User: What chemical problem does this site on GrpE, a co-chaperone of DnaK, pose for a binder?

Advisor: It is a helical surface where hydrophobic side chains lie beside charged ones. A binder has to cover the greasy parts without stranding charges away from water. All the structures and outcomes here are computed, and none is measured.

User: These are the sequences.

Target: MLKKQKISKDLSIDQLKEQLARSRADYQNLEKRIDQQRQLFITLATSTIISKMIEILDDLYLTQSHLKDQGLEIAINKFIAVLKAEGLEEIPADSQEFDPNLMECLEVQKGNQNQVLEVKKKGYKLNGQVIRPAQVVVGKQSN

Starting design, an 81-residue minibinder: MSPAETLIKLIKKLIKAFKKGSRDQIEKTVKAAIPILKKLAKQVKDEIDSDDDDSGSLKSILDIIEALIKLLESVLKILSN

Backbone model:
Amino acid sequence: MLKKQKISKDLSIDQLKEQLARSRADYQNLEKRIDQQRQLFITLATSTIISKMIEILDDLYLTQSHLKDQGLEIAINKFIAVLKAEGLEEIPADSQEFDPNLMECLEVQKGNQNQVLEVKKKGYKLNGQVIRPAQVVVGKQSN
Amino acid sequence: MSPAETLIKLIKKLIKAFKKGSRDQIEKTVKAAIPILKKLAKQVKDEIDSDDDDSGSLKSILDIIEALIKLLESVLKILSN
């Protein structure tokens, strides 16, 4: 009787220790999952922010083409440098052969076959992925 | 509510102002945006100080916000001439 009760008490304590260890492990796994989801969300938000910044850059380049202010030019270049440090790259399109993986053809005009004649809107990659294709005018030779 | 969501909303307002706004509307939008961005930078900096494990990603957001502030301050100076 006393020996059975002591063994039963010890088994109950061992069951509680095992439940506590399992609960701690489950809590740690949940924290890791939450951290992974948070990191993914921050990455997507950063990419979205950079994509919107490119739209601001288009309008500022247009404004600078009219104002030709040296202070604004320096500020734009510093801003671009920060975006480049985050993995932004401009897609080279001027005088390049049209590449549908990197570029979107807006118009076809008379000119050298399949050559980019004009860049209407700059294209960009972020960390190697195209986030906006260059928007271009492509040449087509007449008969 | 989150710093990223607030930043995205503010950027959308700036884009609208630059695309379609008059000089006066751009100036008003930029003037209003600068203090909001400065508050956001402080919030992100405070989070970096309290959470070492995520400091790399939050630092990237902070650098972008600070660069945007400097850019908008330059725009405002030009519009005030």
């Amino acid at each position: 009787m006393l020996k059975k009760q002591k063994i039963s008490k010890d088994l109950s304590i061992d069951q509680l220790k095992e439940q506590l260890a399992r609960s701690r492990a489950d809590y740690q796994n949940l924290e890791k999952r939450i951290d992974q989801q948070r990191q993914l969300f921050i990455t997507l938000a950063t990419s979205t922010i950079i994509s919107k910044m490119i739209e601001i850059l288009d309008d500022l380049y247009l404004t600078q083409s009219h104002l030709k202010d040296q202070g604004l030019e320096i500020a734009i270049n510093k801003f671009i440098a920060v975006l480049k440090a985050e993995g932004l790259e401009e897609i080279p399109a001027d005088s390049q052969e049209f590449d549908p993986n990197l570029m979107e053809c807006l118009e076809v005009q008379k000119g050298n076959q399949n050559q980019v004649l004009e860049v209407k809107k700059k294209g960009y990659k972020l960390n190697g992925q195209v986030i906006r294709p260059a928007q271009v005018v492509v040449g087509k030779q007449s008969n | 509510m989150s710093p990223a969501e607030t930043l995205i909303k503010l950027i959308k307002k700036l884009i609208k102002a630059f695309k379609k706004g008059s000089r006066d509307q751009i100036e008003k939008t930029v003037k209003a945006a600068i203090p909001i961005l400065k508050k956001l930078a402080k919030q992100v900096k405070d989070e970096i100080d309290s959470d070492d494990d995520d400091s790399g990603s939050l630092k990237s957001i902070l650098d972008i916000i600070e660069a945007l502030i400097k850019l908008l301050e330059s725009v405002l100076k030009i519009l005030s001439n």

How does the first trial, D51Q, L68M and V75Q, compare with the start?

Advisor: It is predicted to bind worse. Originally, the binder's loop residue Asp51 forms a salt bridge with target Arg38, while on its third helix Leu68 rests on target Met53 and Phe79, and Val75 grazes target Leu60 and Leu72. The variant has no reliable pose, and no single substitution can be blamed.

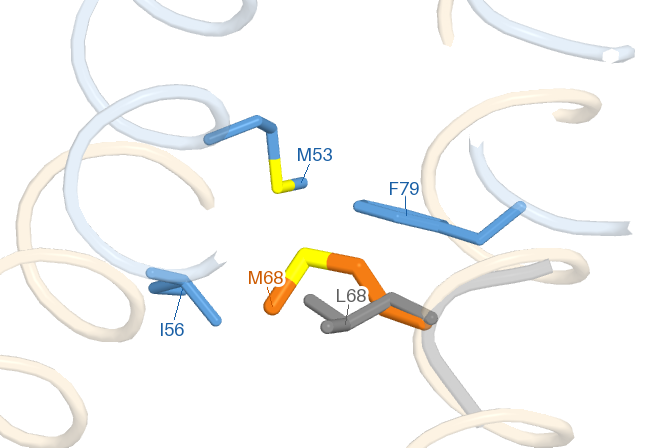
L68M, overlaid on the earlier pose near target Met53, Ile56 and Phe79, with the old side chain gray, the new orange and target residues blue. In every panel, a dashed line is a polar contact in that particular model; the text goes by what most predictions agree on, which may be fewer bonds.

User: What about F18N, K19R and L71Y?

Advisor: Together they underperform in silico, with no dependable placement. Binder Phe18 and Lys19, on the first helix, both meet target Asp59, and Phe18 also covers Ile56 and Leu60. Binder Leu71 nestles among target Leu60, Ala75, Ile76 and Phe79. Polar groups may suit these greasy spots poorly.

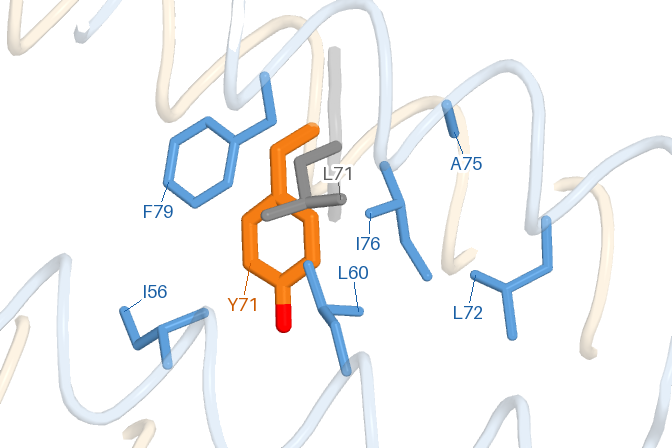
L71Y beside target Leu60, Ala75, Ile76 and Phe79.

User: And D54N alone?

Advisor: Predicted binding is about the same, so the start remains the working design. The binder's loop gives up a salt bridge to target Arg38 for simple packing, but sheds a like charge near target Asp35; these effects may cancel. Binder Phe18 also loses touch with target Leu60.

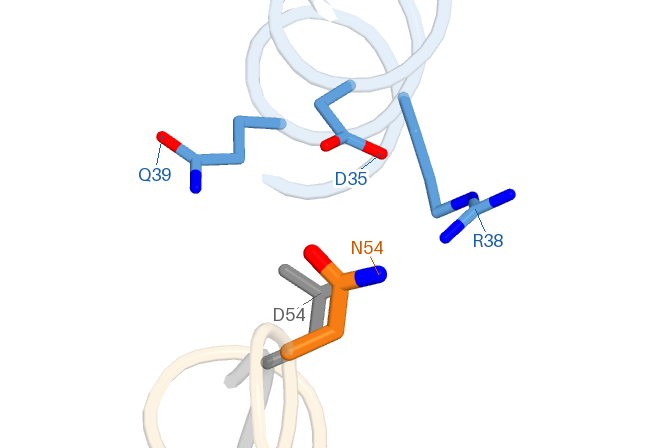
D54N with target Asp35, Arg38 and Gln39.

User: What does I11D do?

Advisor: The variant is predicted to bind worse, and its pose is uncertain. Binder Ile11 lies against target Lys52 and Met53. Aspartate might pair with lysine, but burying its charge beside methionine probably costs more.

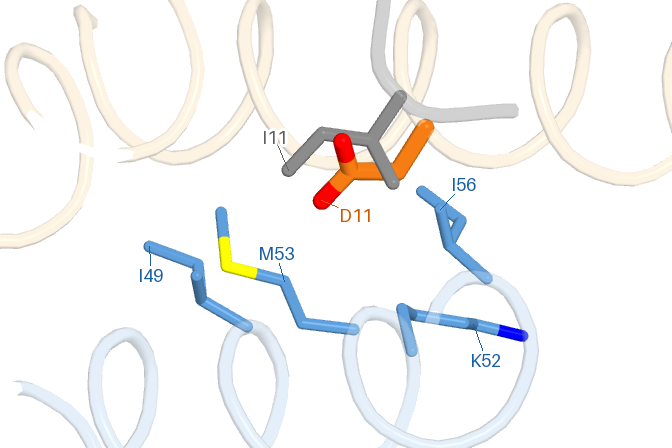
I11D near target Lys52 and Met53.

User: How does A67I fare?

Advisor: It underperforms in silico, without a trustworthy pose. Binder Ala67 sits against target Phe79 and Val82, where a branched side chain may lack room.

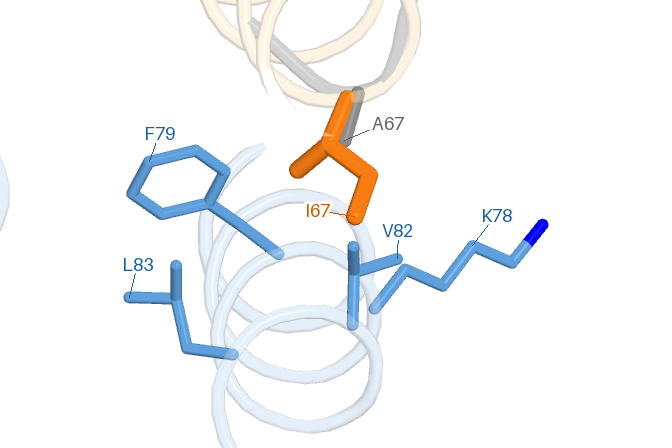
A67I, overlaid on the earlier pose near target Phe79 and Val82.

User: And I64L?

Advisor: This is predicted to bind far better and becomes the working design. Binder Leu64 keeps isoleucine's contacts with target Ile50 and Met53 but leaves Glu86, while binder Leu14 gains target Ile56. Leucine branches farther from the backbone and favors helices, which may seat the binder better.

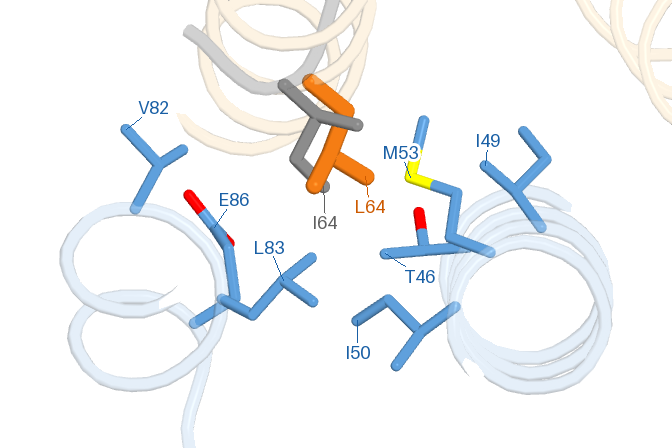
I64L among target Ile50, Met53 and Glu86.

User: What happens with I78F?

Advisor: It underperforms the working design by a wide margin in silico. Binder Ile78, late in the third helix, touches target Asp69 and Leu72. A rigid ring may not fit there, though no reliable pose shows this.

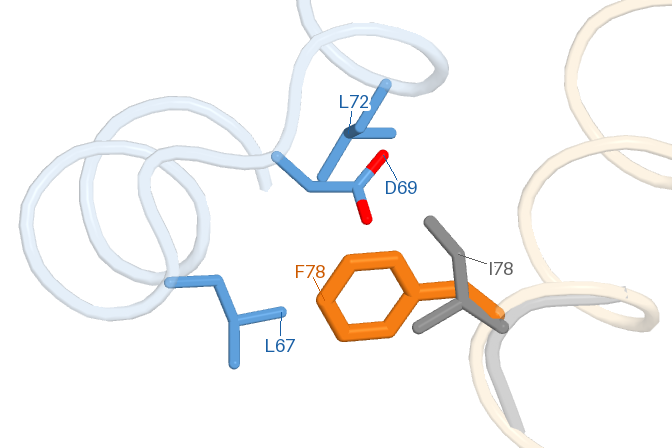
I78F, overlaid on the earlier pose near target Asp69 and Leu72.

User: How about S60N with L71V?

Advisor: The pair is predicted to bind far worse and cannot be placed with confidence. Binder Ser60 hydrogen-bonds to target Glu86, and binder Leu71 fills the patch around target Phe79. Valine may be too short, but asparagine could also be responsible.

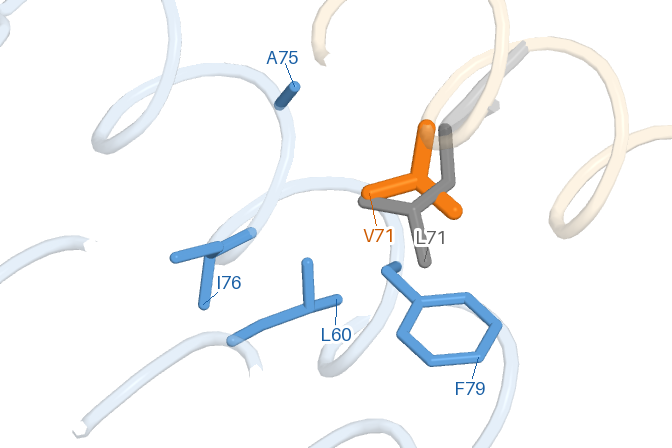
L71V beside target Leu60, Ala75, Ile76 and Phe79.

User: What do S57Q, S60E and D63T give?

Advisor: They outperform in silico and enter the working design. Binder Gln57 keeps serine's hydrogen bond to target Gln39 and contact with Ile42, adding packing on Gln39. Binder Thr63 removes a negative charge near target Glu86, although binder Glu60 puts one in place of a hydrogen bond there. The gain belongs to the set.

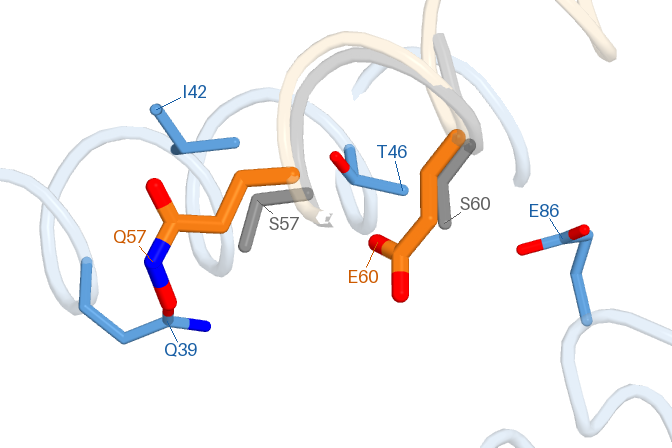
S57Q and S60E with target Gln39, Ile42 and Glu86.

User: And I8S, F18R and D51Y?

Advisor: Predicted binding is far worse, with no dependable pose. Binder Ile8 covers target Thr48 and Ile49, binder Phe18 covers target Ile56 and Leu60, and binder Asp51 now only brushes target Arg38. Losing two hydrophobic side chains is a plausible cause.

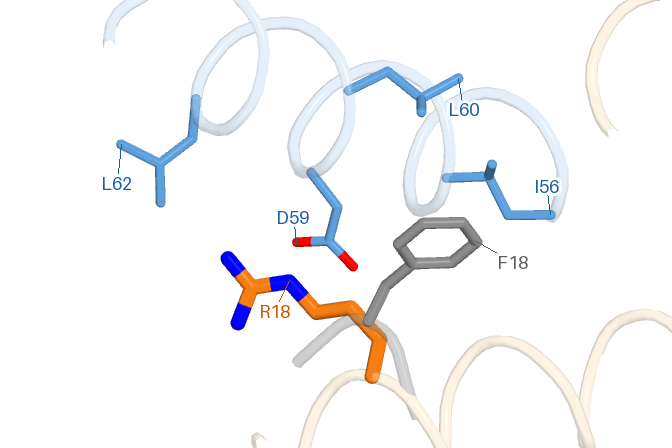
F18R near target Ile56, Asp59 and Leu60.

User: What about I11V, K19R and D51L?

Advisor: This combination underperforms badly in silico. Binder Val11 keeps target Lys52 and Ile56 but loses Met53. Binder Arg19 turns a glancing contact into salt bridges with target Glu55 and Asp59, binder Leu51 still only brushes target Arg38, and binder Glu60 now packs against target Glu86. The new bridges may not repay the lost hydrophobic contact.

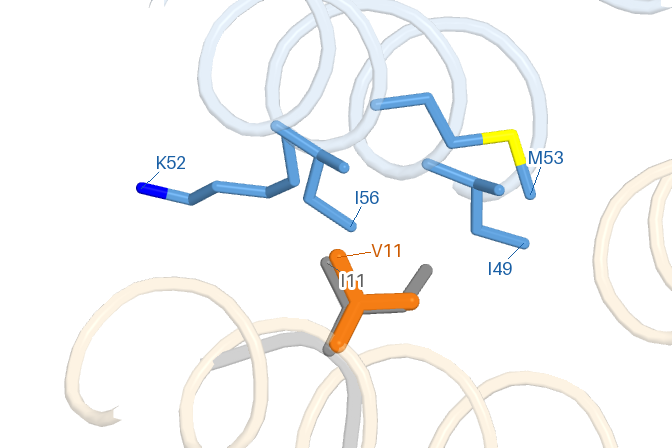
I11V with target Lys52, Met53 and Ile56.

User: How does L7Y do?

Advisor: It is predicted to bind far worse, and its placement is uncertain. Binder Leu7 leans on target Ile49, where tyrosine may be too bulky or polar.

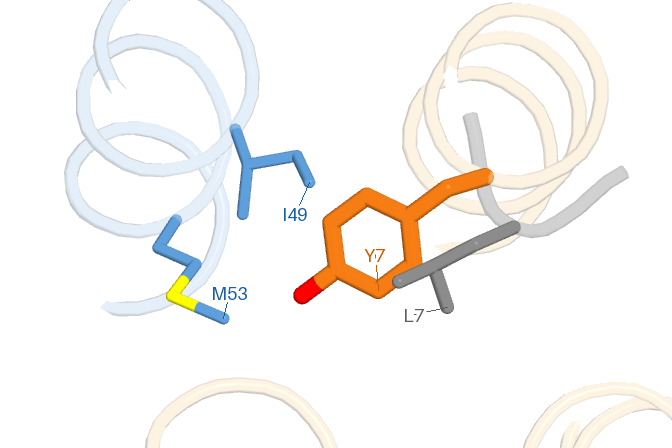
L7Y near target Ile49 and Met53.

User: And A67M?

Advisor: Methionine underperforms sharply in silico, leaving no reliable pose. Both this flexible side chain and branched isoleucine lose to binder Ala67, suggesting little space against target Phe79 and Val82.

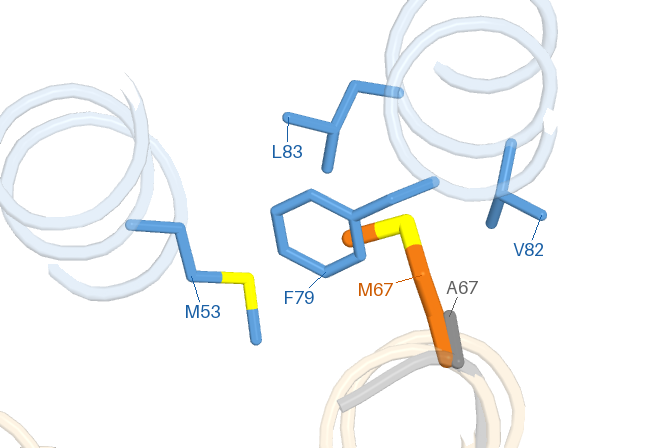
A67M, overlaid on the earlier pose near target Phe79 and Val82.

User: What comes of Q57E with L64V?

Advisor: They are predicted to bind far worse, with no credible pose. Binder Gln57 hydrogen-bonds to target Gln39, and binder Leu64 here reaches target Ile49, Ile50 and Met53. Glutamate cannot donate a hydrogen bond and valine has less reach; either could matter.

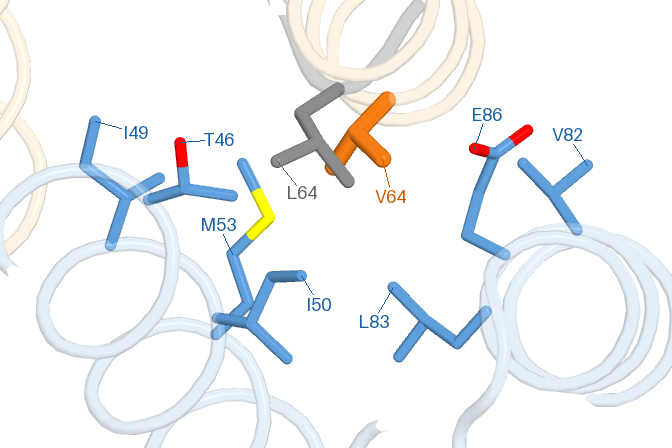
L64V among target Ile49, Ile50 and Met53.

User: And I8M with L64F?

Advisor: In silico, the pair greatly underperforms and lacks a dependable pose. Binder Ile8 and Leu64 both press on target Ile49. Their replacements remain hydrophobic, so shape is the likelier problem, though at which position is unclear.

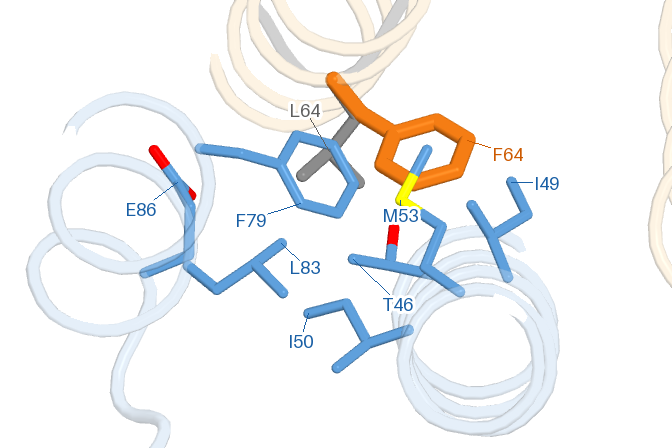
L64F, overlaid on the earlier pose near target Ile49, Ile50 and Met53.

User: What about K19H and E60S?

Advisor: This variant is predicted to bind better and becomes the working design. Where lysine only grazes target Asp59, binder His19 makes a hydrogen bond involving the backbone. Binder Ser60 replaces likely repulsion from target Glu86 with the original hydrogen bond. Either or both may help.

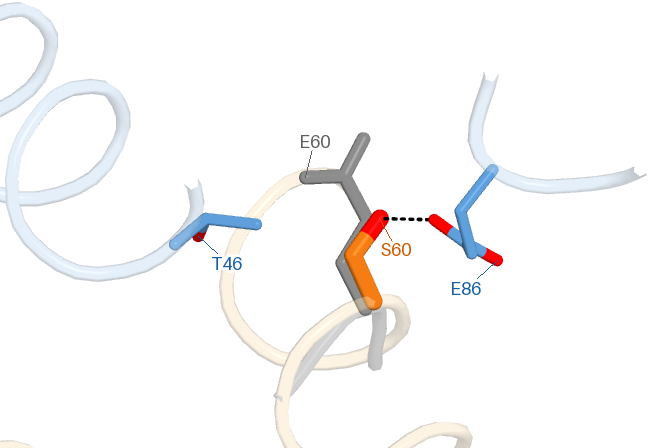
E60S beside target Thr46 and Glu86.

User: How do I15L, D54N and I61V fare?

Advisor: They underperform heavily in silico. Binder Leu15 keeps isoleucine's contacts with target Lys52, Glu55 and Ile56. Binder Asn54 swaps the bridge to target Arg38 for packing on Ile42, and binder Val61 loses a light touch on target Ile49. Binder Leu14 and Phe18 also lose target Ile56 and Leu60, respectively. Since D54N alone is neutral earlier, the other substitutions or the combination probably matter.

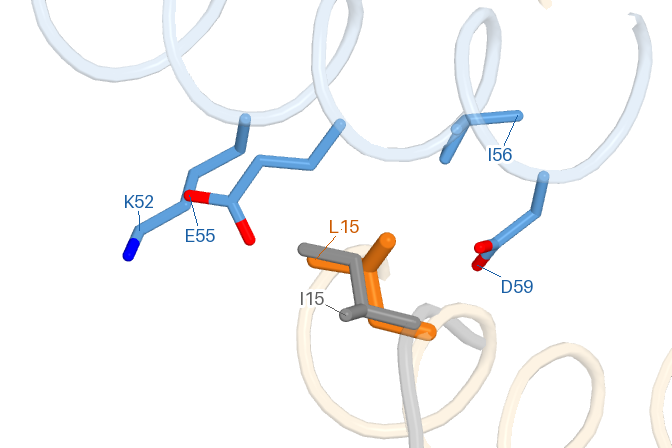
I15L with target Lys52, Glu55 and Ile56.

User: Which design is best overall?

Advisor: The one carrying K19H, S57Q, D63T and I64L, with binder Ser60 restored. It is predicted to bind far better than the start, with a confidently modelled interface.

Final design: MSPAETLIKLIKKLIKAFHKGSRDQIEKTVKAAIPILKKLAKQVKDEIDSDDDDSGQLKSILTLIEALIKLLESVLKILSN

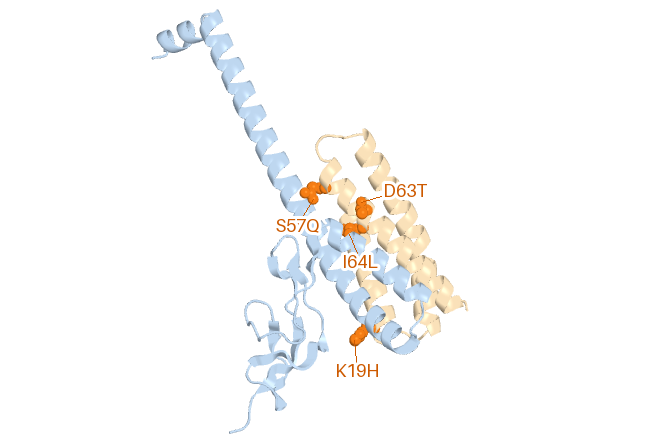
The final complex, with the target pale blue, the binder pale orange and side chains that differ from the start as orange spheres.

User: What does this target want from a binder?

Advisor: The predictions favor closely fitted hydrophobic side chains on two helices. On the binder's first helix, Leu7, Ile8, Ile11, Leu14, Ile15 and Phe18 cover the target from Thr48 to Leu60. On its third, Leu64, Leu68 and Leu71 meet target Ile50, Met53 and Phe79, with small Ala67 against target Val82 and Ile78 against target Leu72. Leucine at binder position 64 is the clearest single gain.

Around the edges, they favor neutral polar binder residues: His19 by target Asp59, Gln57 by target Ile42, and Ser60 and Thr63 by target Glu86, though these are only changed in groups. They disfavor aspartate at binder position 11, extra bulk at 67 and aromatic rings at 7 or 78. Added salt bridges do not appear to make up for poorer packing.